Engineer: The target is ribose-5-phosphate isomerase A from Haloarcula marismortui: MKQGGSDAAKQAAGESAAEAVEDATVVGLGTGSTAAYAIRAIGQAVDAGLDVVGVPTSFQSRQLARDCGIPLADLDDVSVDLAIDGADEVASGNLIKGGGAAHAREKIVDASADRFLVVADPTKEAAVLSYPVPVEVLPMARSTVVTAVEELGGDPTLRRAERKDGPVVTDNGNLVLDCDFNSIHDPAALASDLAALPGVVEHGLFVGMADEIHVGTADGVTVRTLSK

The starting design is a 76-residue minibinder: STELTESEERYLEFIQELKDYFYENGRSMADFQDLVSILNEQDGFSEMTEEELREILEEFGLDFDDFPQFKPFVKR

Structure prediction before any mutation:
């Protein structure tokens, strides 16, 4: 298997966003392979003397940050100046996240940040969001949320572990429904409808939250401002 | 499919009992979340041996003998 342009693109995007981290920054540390490149780049800068504190979005990002020597803090103690995180899909200023089942914590950190930078490779860009929307649900609400998602026009599937012997359970002890809505022409309306369902903890639509996107390619990085 | 198997239901019950234990004993909920993350890295409830599960639980100060109803669902 070739590790060609996709890994190089992710690395370019992550390193580009990491350049925005300045001395005395509190940085939100995203989850996933593209965000991992940003975390490693920040770690190298810390080794070189950069004064930063990280706030992780998952167990994975926390462990990576520790391995890279990035000092960590909790949201109870700090405010986030800048968050750097990936996405499963990007269309205009809207994201789908939650492929790693960390979107509840990611949304908390990313939404609290003064600036939120999205890192992506071109495979994540779309004209219209169509990726299945992850929805974290309390276990007791599984069946009622399934019915409600179907009434909204979605096709929900319970996310299962890689070996298929059990469902994915989030860090919060909850289930994930992957909800296929086909083309999502009004992400804000869908996000509002999902958030209103009893038993939904958090959904994967990140509507109007990101300030910038860094898209890595073989030829470099494109940085675009996103409208709020 | 949106339906749970019996094994999946037992796993969710186990996670809930762990959560209740942490809450009732004044333990850190961040530690509960870390434990769930480690369990999610395993190959499923039925692929984990009792000894492997005990080792994970002991790192968090838990004893699997306090959860005997779940023993039939882990690998011997």
């Amino acid at each position: 298997m070739k590790q060609g342009g996709s890994d190089a693109a992710k690395q370019a995007a992550g390193e580009s966003a990491a350049e925005a981290v300045e001395d005395a920054t509190v940085v939100g540390l995203g989850t996933g392979s593209t965000a991992a490149y940003a975390i490693r780049a920040i770690g190298q800068a810390v080794d070189a003397g950069l004064d930063v504190v990280g706030v992780p979005t998952s167990f994975q990002s926390r462990q990576l940050a520790r391995d890279c020597g990035i000092p960590l803090a909790d949201l109870d103690d700090v405010s986030v100046d800048l968050a750097i995180d990936g996405a499963d899909e990007v269309a205009s200023g809207n994201l789908i996240k939650g492929g790693g089942a960390a979107h509840a914590r990611e949304k908390i950190v990313d939404a609290s940040a003064d600036r939120f930078l999205v890192v992506a490779d071109p495979t994540k860009e779309a004209a219209v969001l169509s990726y299945p929307v992850p929805v974290e649900v309390l276990p007791m609400a599984r069946s009622t949320v399934v019915t409600a998602v179907e009434e909204l026009g979605g096709d929900p599937t319970l996310r299962r572990a890689e070996r298929k012997d059990g469902p994915v359970v989030t860090d919060n002890g909850n289930l994930v429904l992957d909800c296929d809505f086909n083309s999502i022409h009004d992400p804000a309306a869908l996000a509002s409808d999902l958030a209103a369902l009893p038993g939904v903890v958090e959904h994967g639509l990140f509507v109007g939250m990101a300030d910038e996107i860094h898209v890595g390619t073989a030829d470099g990085v494109t940085v675009r401002t996103l409208s709020k | 499919s949106t339906e749970l198997t019996e094994s999946e239901e037992r796993y969710l019950e186990f996670i809930q009992e762990l959560k209740d234990y942490f809450y009732e004993n004044g333990r850190s909920m961040a530690d509960f979340q870390d434990l769930v993350s480690i369990l999610n890295e395993q190959d499923g409830f039925s692929e984990m041996t009792e000894e492997e599960l005990r080792e994970i639980l002991e790192e968090f100060g838990l004893d699997f003998d306090d959860f005997p109803q779940f023993k039939p669902f882990v690998k011997r």

What does the site look like?

Analyst: The target presents Phe59, Arg62, Arg66, Arg105, Pro139 and Arg142 on helices, along with a stretch of strands and loops from Pro156 to Leu175. All structures and effects on binding here are computed, judged from a model's assessment of the interface rather than measured. The starting design has no reliable placement on the target. Each candidate is compared with the parent sequence, the best design so far.

Engineer: What does Asp43Gly do in a binder loop, with no established contact to start from?

Analyst: Predicted binding is unchanged. The binder still lacks a dependable placement, so the parent sequence stays.

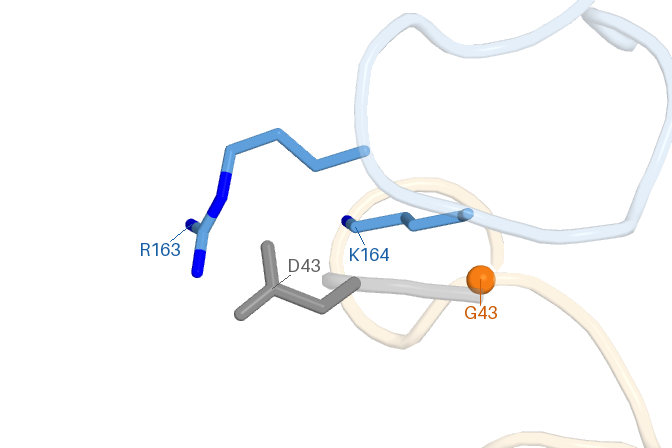
Asp43Gly near target Arg163 and Lys164, with the old side chain gray, the new one orange and target residues blue. Dashes in these pictures mark polar contacts in a single prediction; some don't hold up in repeat predictions, and the text doesn't count them.

Engineer: What about Tyr11Ile in the binder's first helix, Val36Ser in its second and Gly44Arg in a loop, all without known partners?

Analyst: This candidate scores level with the parent sequence and is not kept. No clear binding position emerges.

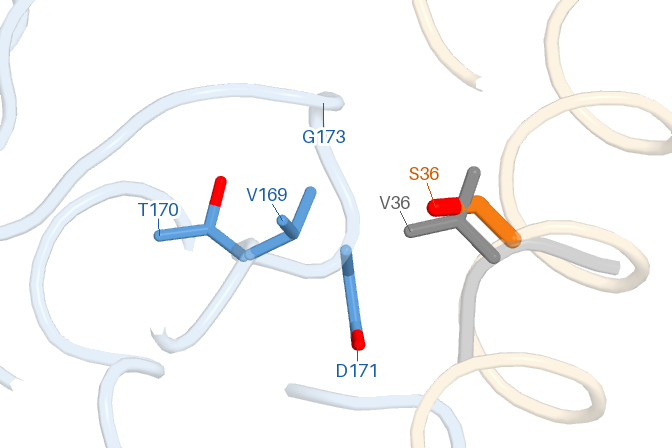
Val36Ser with target Val169, Thr170, Asp171 and Gly173.

Engineer: And Ala30Glu, in the second helix, where the alanine has no assigned contact?

Analyst: Predicted binding is improved, and this becomes the parent sequence. The binder now has a defined placement, with Glu30 forming a salt bridge to target Arg62, despite the like charge of target Asp74 nearby. The carboxylate probably supplies an anchor that alanine's methyl group cannot.

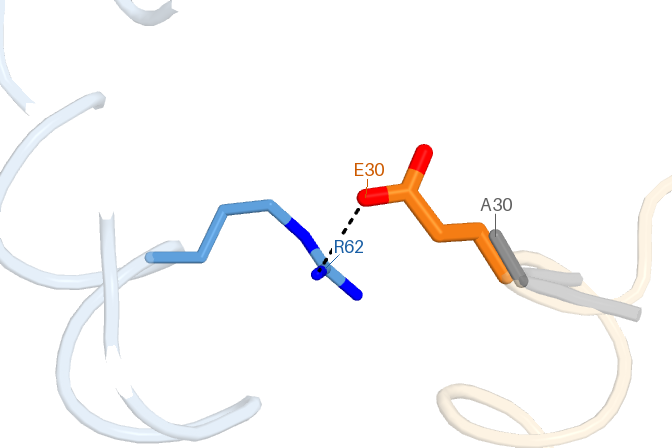
Ala30Glu with target Arg62.

Engineer: Take Lys19Met, Gln33Glu and Ser46Ala together. Lys19 grazes target Asn172, and Ser46 hydrogen-bonds to target Asp165. Gln33 hydrogen-bonds to target Arg105 and Asn172 and rests against Arg105 and Asp171.

Analyst: The predicted effect is negative, and the changes are dropped. The placement becomes uncertain. Lost hydrogen bonds may contribute, but no single change can be blamed.

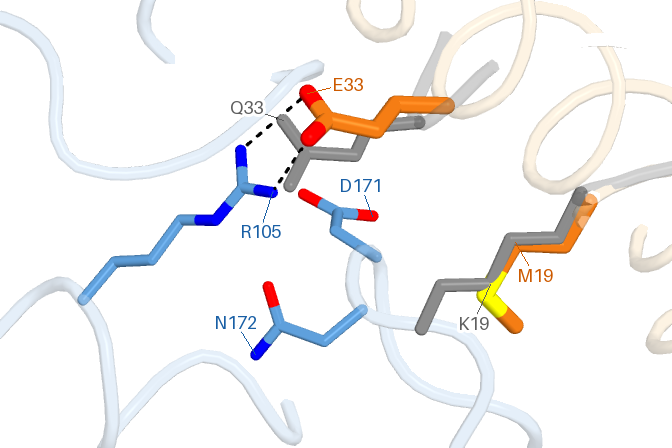
Gln33Glu and Lys19Met with target Arg105, Asp171 and Asn172.

Engineer: How about Glu8Leu, Val36Leu and Glu41Asp? Glu8 forms a salt bridge with target Arg160 and lies against Gly166 and Pro167, near Asp165. Val36 contacts target Val169, and Glu41 brushes target Phe59.

Analyst: That is a poorer predicted binder, with no reliable placement, and it is set aside. Removing the Arg160 salt bridge is one plausible cause among the three changes.

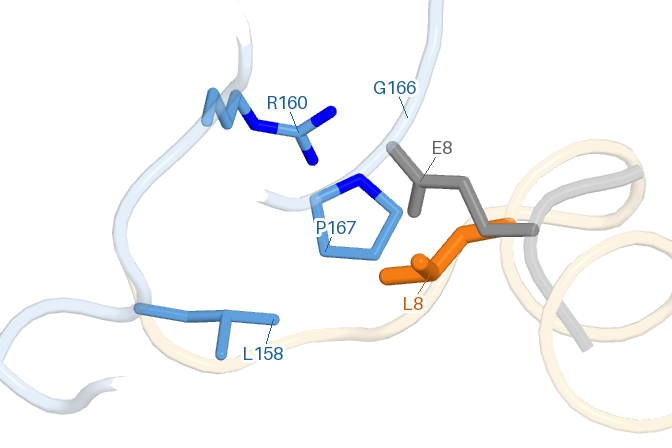
Glu8Leu with target Leu158, Arg160, Gly166 and Pro167.

Engineer: What if Val36Lys alone replaces the valine against target Val169?

Analyst: Predicted binding is greatly reduced, so valine stays. The binder's position is no longer clear. A long, positive side chain probably fits badly against a hydrophobic residue on this arginine-rich surface.

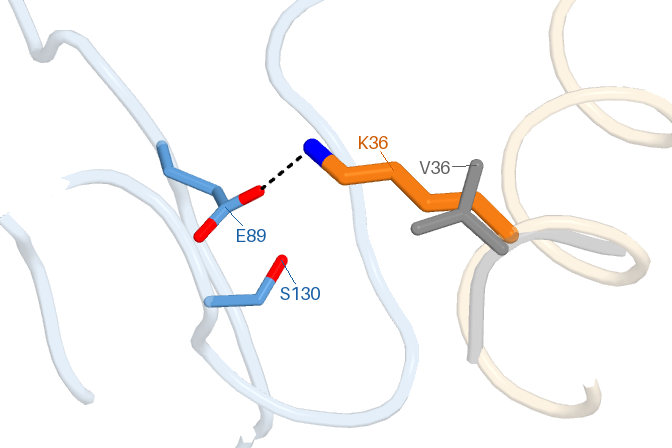
Val36Lys with target Glu89 and Ser130, the old binder overlaid on the new pose.

Engineer: Next come Leu12Val, Asp34Glu and Asp43Gly. Leu12 touches target Leu175. Asp34 lies against target Phe59 and pairs with Arg62, while Asp43 skims target Arg163, Lys164 and Asp165.

Analyst: This is a better predicted binder, and all three changes carry forward. Val12 contacts target Pro139, Glu34 keeps Phe59 without the salt bridge, and Gly43 only grazes the target loop. Binder Leu4 and Tyr11 gain contact with target Pro167, and binder Gln16 with Pro139. A closer fit around these prolines may explain the gain, though the credit cannot be divided.

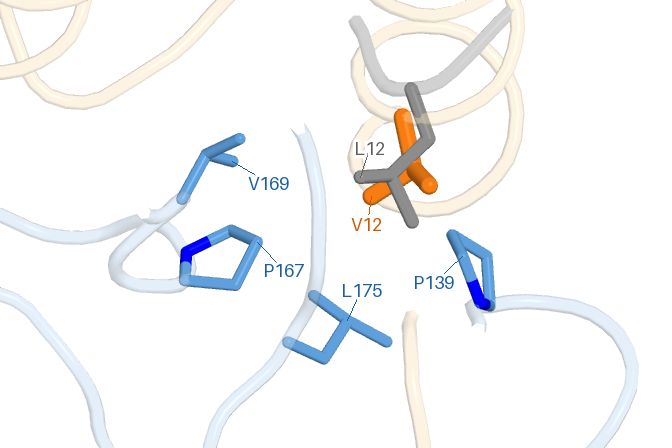
Leu12Val with target Pro139, Pro167, Val169 and Leu175.

Engineer: What of Glu3Tyr with Glu47Arg? Glu3 has a backbone hydrogen bond to target Arg160, and Glu47 sits near the like charge of target Asp165.

Analyst: The pair scores slightly below the parent sequence and is dropped. The backbone bond persists, Arg47 pairs with Asp165, and binder Glu9 pairs with target Arg142. However, binder Glu30 loses its salt bridge to target Arg66 and its packing against Arg62, and Tyr11 leaves Pro167. Those losses may outweigh the new charge pairs.

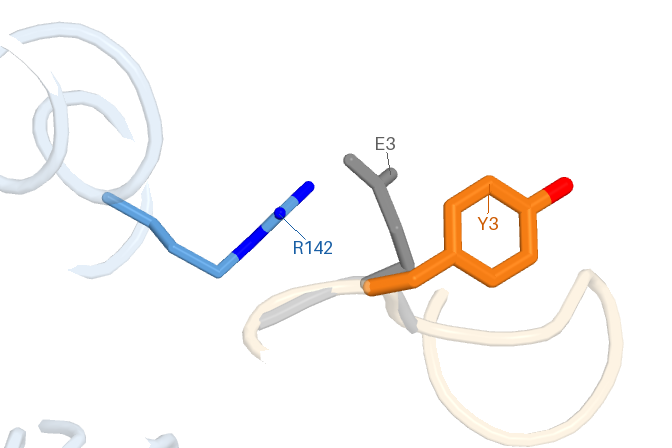
Glu3Tyr with target Arg142.

Engineer: And Ser1Asn, where the serine's backbone hydrogen-bonds to that of target Leu158?

Analyst: Predicted binding is essentially unchanged, and serine stays. Asparagine makes the same bond, which presumably depends little on the side chain.

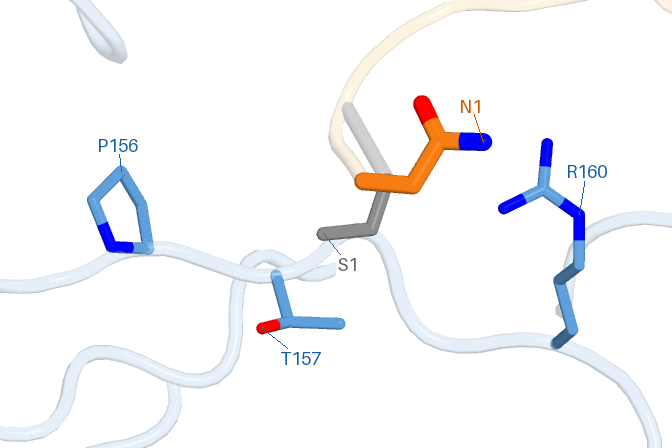
Ser1Asn with target Pro156, Thr157 and Arg160.

Engineer: Consider Thr2Ile, Glu8Phe and Gln33Tyr. Thr2 has a backbone hydrogen bond to target Arg142 and touches Val146 and Pro156. Glu8 engages target Arg160 and Pro167, and Gln33 lies against target Arg105 and Asp171.

Analyst: The predicted effect is strongly negative, and none is kept. No dependable placement remains. Bulky rings at polar positions and the lost Arg160 salt bridge are possible causes, but neither is isolated.

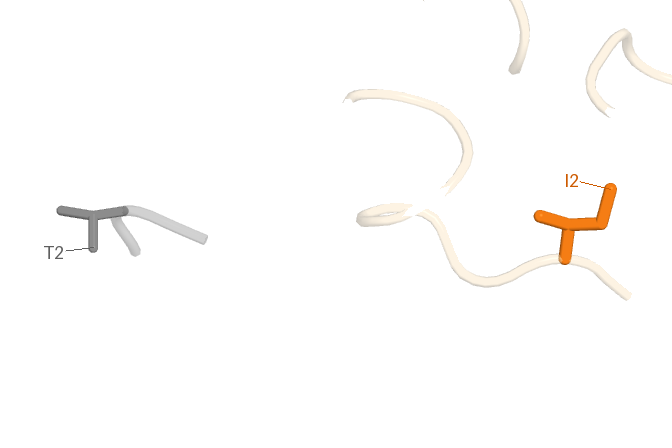
Thr2Ile, with the old binder overlaid on the new pose.

Engineer: With those same partners at positions 8 and 33, what do Glu8Asp and Gln33Glu do?

Analyst: Predicted binding is greatly improved, giving a new parent sequence. Asp8 retains the Arg160 salt bridge and the Pro167 contact. Glu33 meets target Phe59 and forms salt bridges with Arg62 and Arg105, which likely outweigh repulsion from nearby Asp171. Gln33Glu also appears in an earlier losing candidate, so a group's result need not apply to each member.

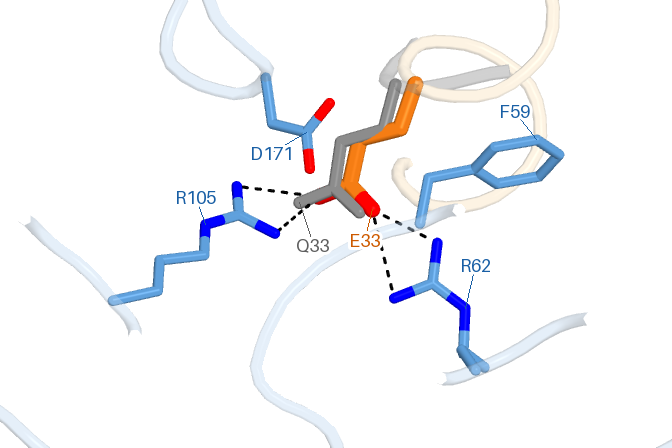
Gln33Glu with target Phe59, Arg62, Arg105 and Asp171.

Engineer: Suppose Glu33Gln and Glu34Asp restore the earlier residues. Both glutamates touch target Phe59, and Glu33 pairs with those arginines.

Analyst: The candidate scores below the parent sequence, so both glutamates stay. Gln33 hydrogen-bonds to target Arg105 and Asn172, and Asp34 pairs with target Arg62. These apparently do not make up for Glu33's salt bridges, although either change could contribute.

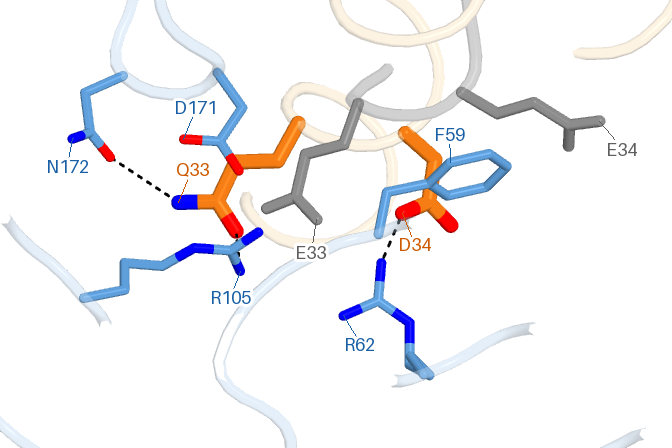
Glu33Gln and Glu34Asp with target Phe59, Arg62, Arg105, Asp171 and Asn172.

Engineer: How do Val36Asn and Asn40Lys fare? Both old residues contact target Val169, and Asn40 hydrogen-bonds to its backbone.

Analyst: The predicted effect is about neutral, and the parent sequence stands. Asn36 hydrogen-bonds to the backbone of target Val169 and Thr170, while Lys40 makes only glancing contacts. The new bonds may replace the lost one, suggesting that position 36 need not be hydrophobic.

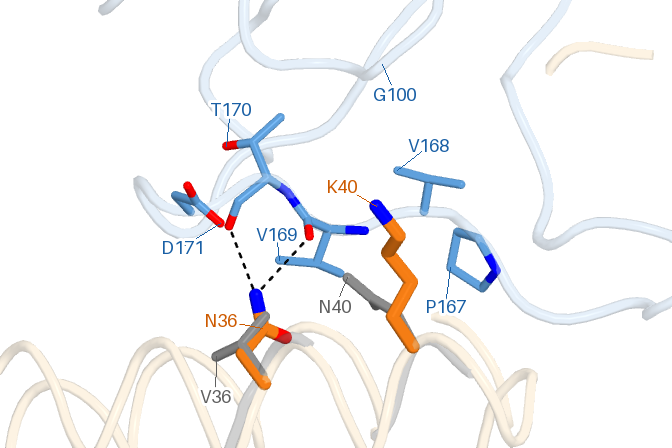
Asn40Lys and Val36Asn with target Gly100 and Pro167 through Asp171.

Engineer: What about Gln16His? The glutamine, in the first helix, hydrogen-bonds to the backbone of target Gly173.

Analyst: Predicted binding is reduced, so glutamine remains. Histidine keeps that bond and adds contact with target Pro139, while binder Ser37 loses target Phe59. The contacts do not clearly explain the result.

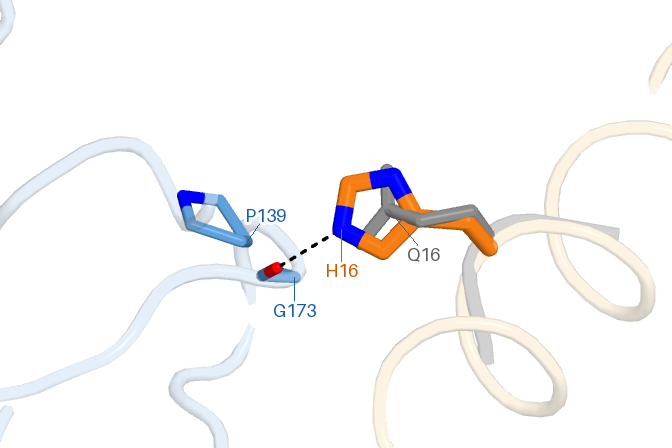
Gln16His with target Pro139 and Gly173.

Engineer: And Leu4Asp? This loop leucine nestles against target Arg142, Leu158 and Pro167.

Analyst: It is a far poorer predicted binder and is discarded. Its placement is unresolved. Even with an arginine nearby, this patch seems to need nonpolar bulk, which a short, charged aspartate lacks.

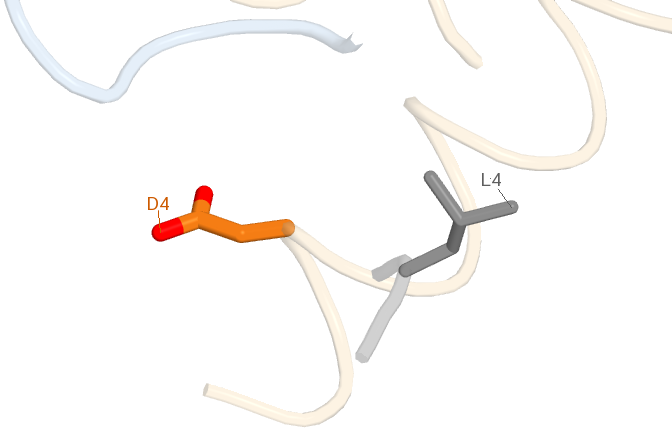
Leu4Asp, with the old binder overlaid on the new pose.

Engineer: Now Phe32Glu with Gly43Ser. Phe32 just reaches target Asp171, and Gly43 brushes target Ala161, Lys164 and Gly166.

Analyst: The predicted effect is negative, and neither carries forward. Ser43 gains a backbone hydrogen bond with Gly166, but Glu32 has no consistent target partner. Binder Tyr11 and Glu30 lose packing against target Pro167 and Arg62, respectively. Removing the phenylalanine might disturb the binder's own fold, though that is conjecture.

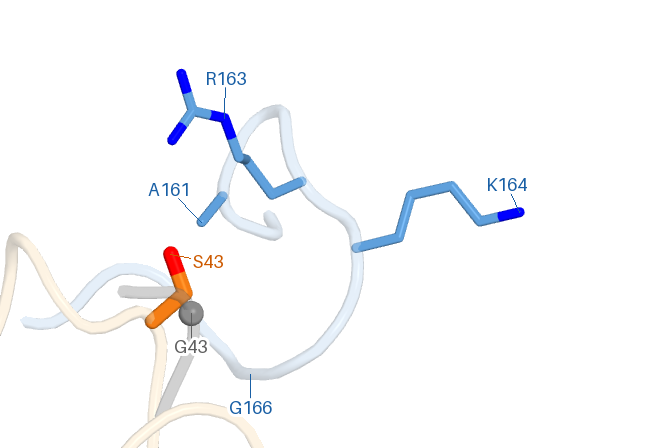
Gly43Ser with target Ala161, Arg163, Lys164 and Gly166.

Engineer: What does Glu33Gln do alone, given the glutamate's salt bridges to target Arg62 and Arg105?

Analyst: Predicted binding is reduced, and glutamate stays. Gln33 hydrogen-bonds to Arg62 and touches target Asp171, while binder Glu30 loses its salt bridges to target Arg62 and Arg66. Because glutamine and glutamate are similar in size, this single change points to the charge as what matters.

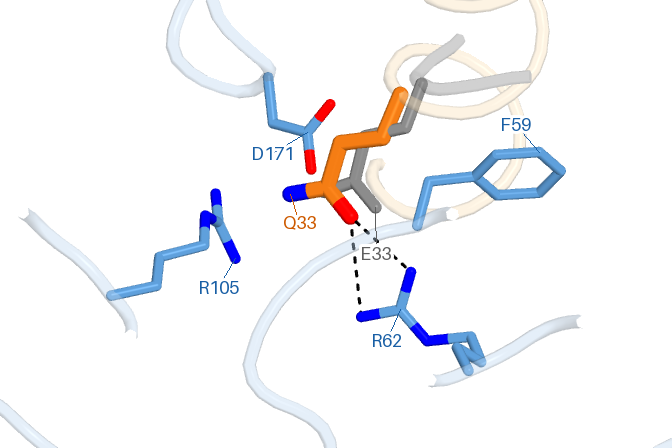
Glu33Gln with target Phe59, Arg62, Arg105 and Asp171.

Engineer: And Glu34Val next door, where the glutamate lies against target Phe59?

Analyst: It scores far below the parent sequence and is dropped. Valine still touches Phe59, but binder Glu33 and Ser37 no longer do. A short, beta-branched residue suits helices less well and may alter how this one meets the ring.

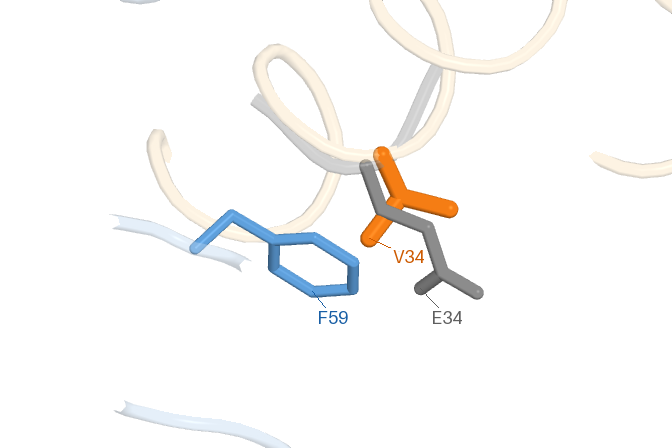
Glu34Val with target Phe59.

Engineer: What about Asp8Lys, Glu33Trp and Gly43Asn? Asp8 pairs with target Arg160, Glu33 pairs with target Arg62 and Arg105, and Gly43 skims the target loop.

Analyst: Predicted binding is sharply reduced, and the parent sequence stays. The binder has no trustworthy placement. Reversing one acidic charge and replacing another with a large ring probably disrupts the arginine pairing, though the three effects cannot be separated.

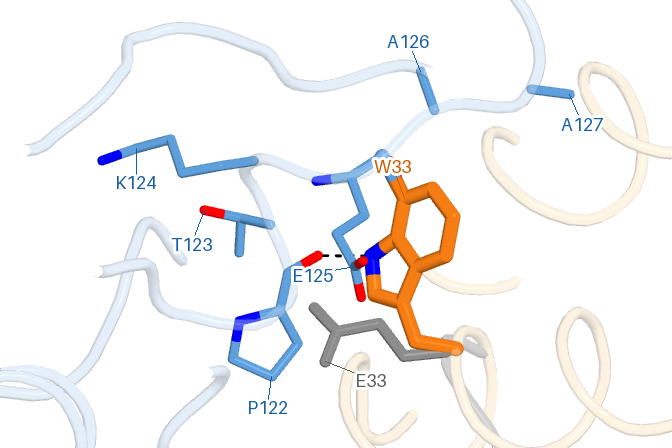
Glu33Trp with target Pro122 through Ala127, the old binder overlaid on the new pose.

Engineer: Which design is best overall?

Analyst: The one carrying Glu8Asp, Leu12Val, Ala30Glu, Gln33Glu, Asp34Glu and Asp43Gly: STELTESDERYVEFIQELKDYFYENGRSMEDFEELVSILNEQGGFSEMTEEELREILEEFGLDFDDFPQFKPFVKR

It is a far better predicted binder than the start, with moderate confidence in the modelled interface.

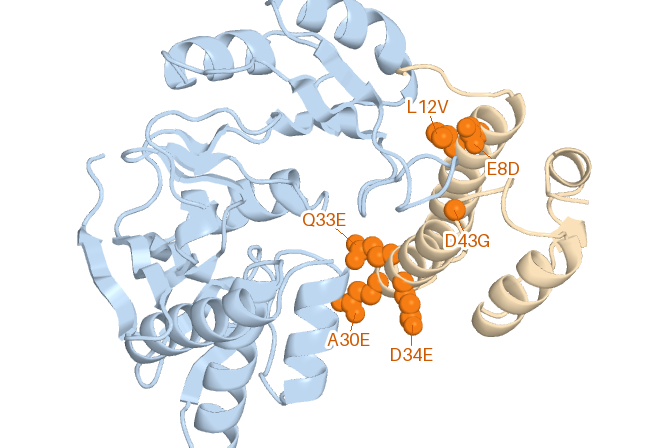
The final complex, with the target pale blue, the binder pale orange and side chains that differ from the start as orange spheres.

Engineer: So what does this target want from a binder?

Analyst: The predictions favor acidic side chains facing its arginines. Binder Glu30 pairs with target Arg62 and Arg66, and Glu33 with Arg62 and Arg105, and single changes support both. Binder Asp8 pairs with target Arg160, although its contribution is never isolated.

They also favor nonpolar bulk at binder Leu4, glutamate over valine at position 34 beside target Phe59, and glutamine over histidine at 16. Binder Tyr11 and Val12 cover target Pro167 and Pro139, while the binder's first three residues contribute backbone hydrogen bonds. Binder Val36 and Asn40 meet target Val169, where asparagine at 36 is tolerated alongside lysine at 40.

The predictions argue against aspartate at 4, lysine at 36 and removing the charge at 33, and more tentatively against losing the acid at 8. A new salt bridge or hydrogen bond may bring no predicted gain when existing contacts are lost with it.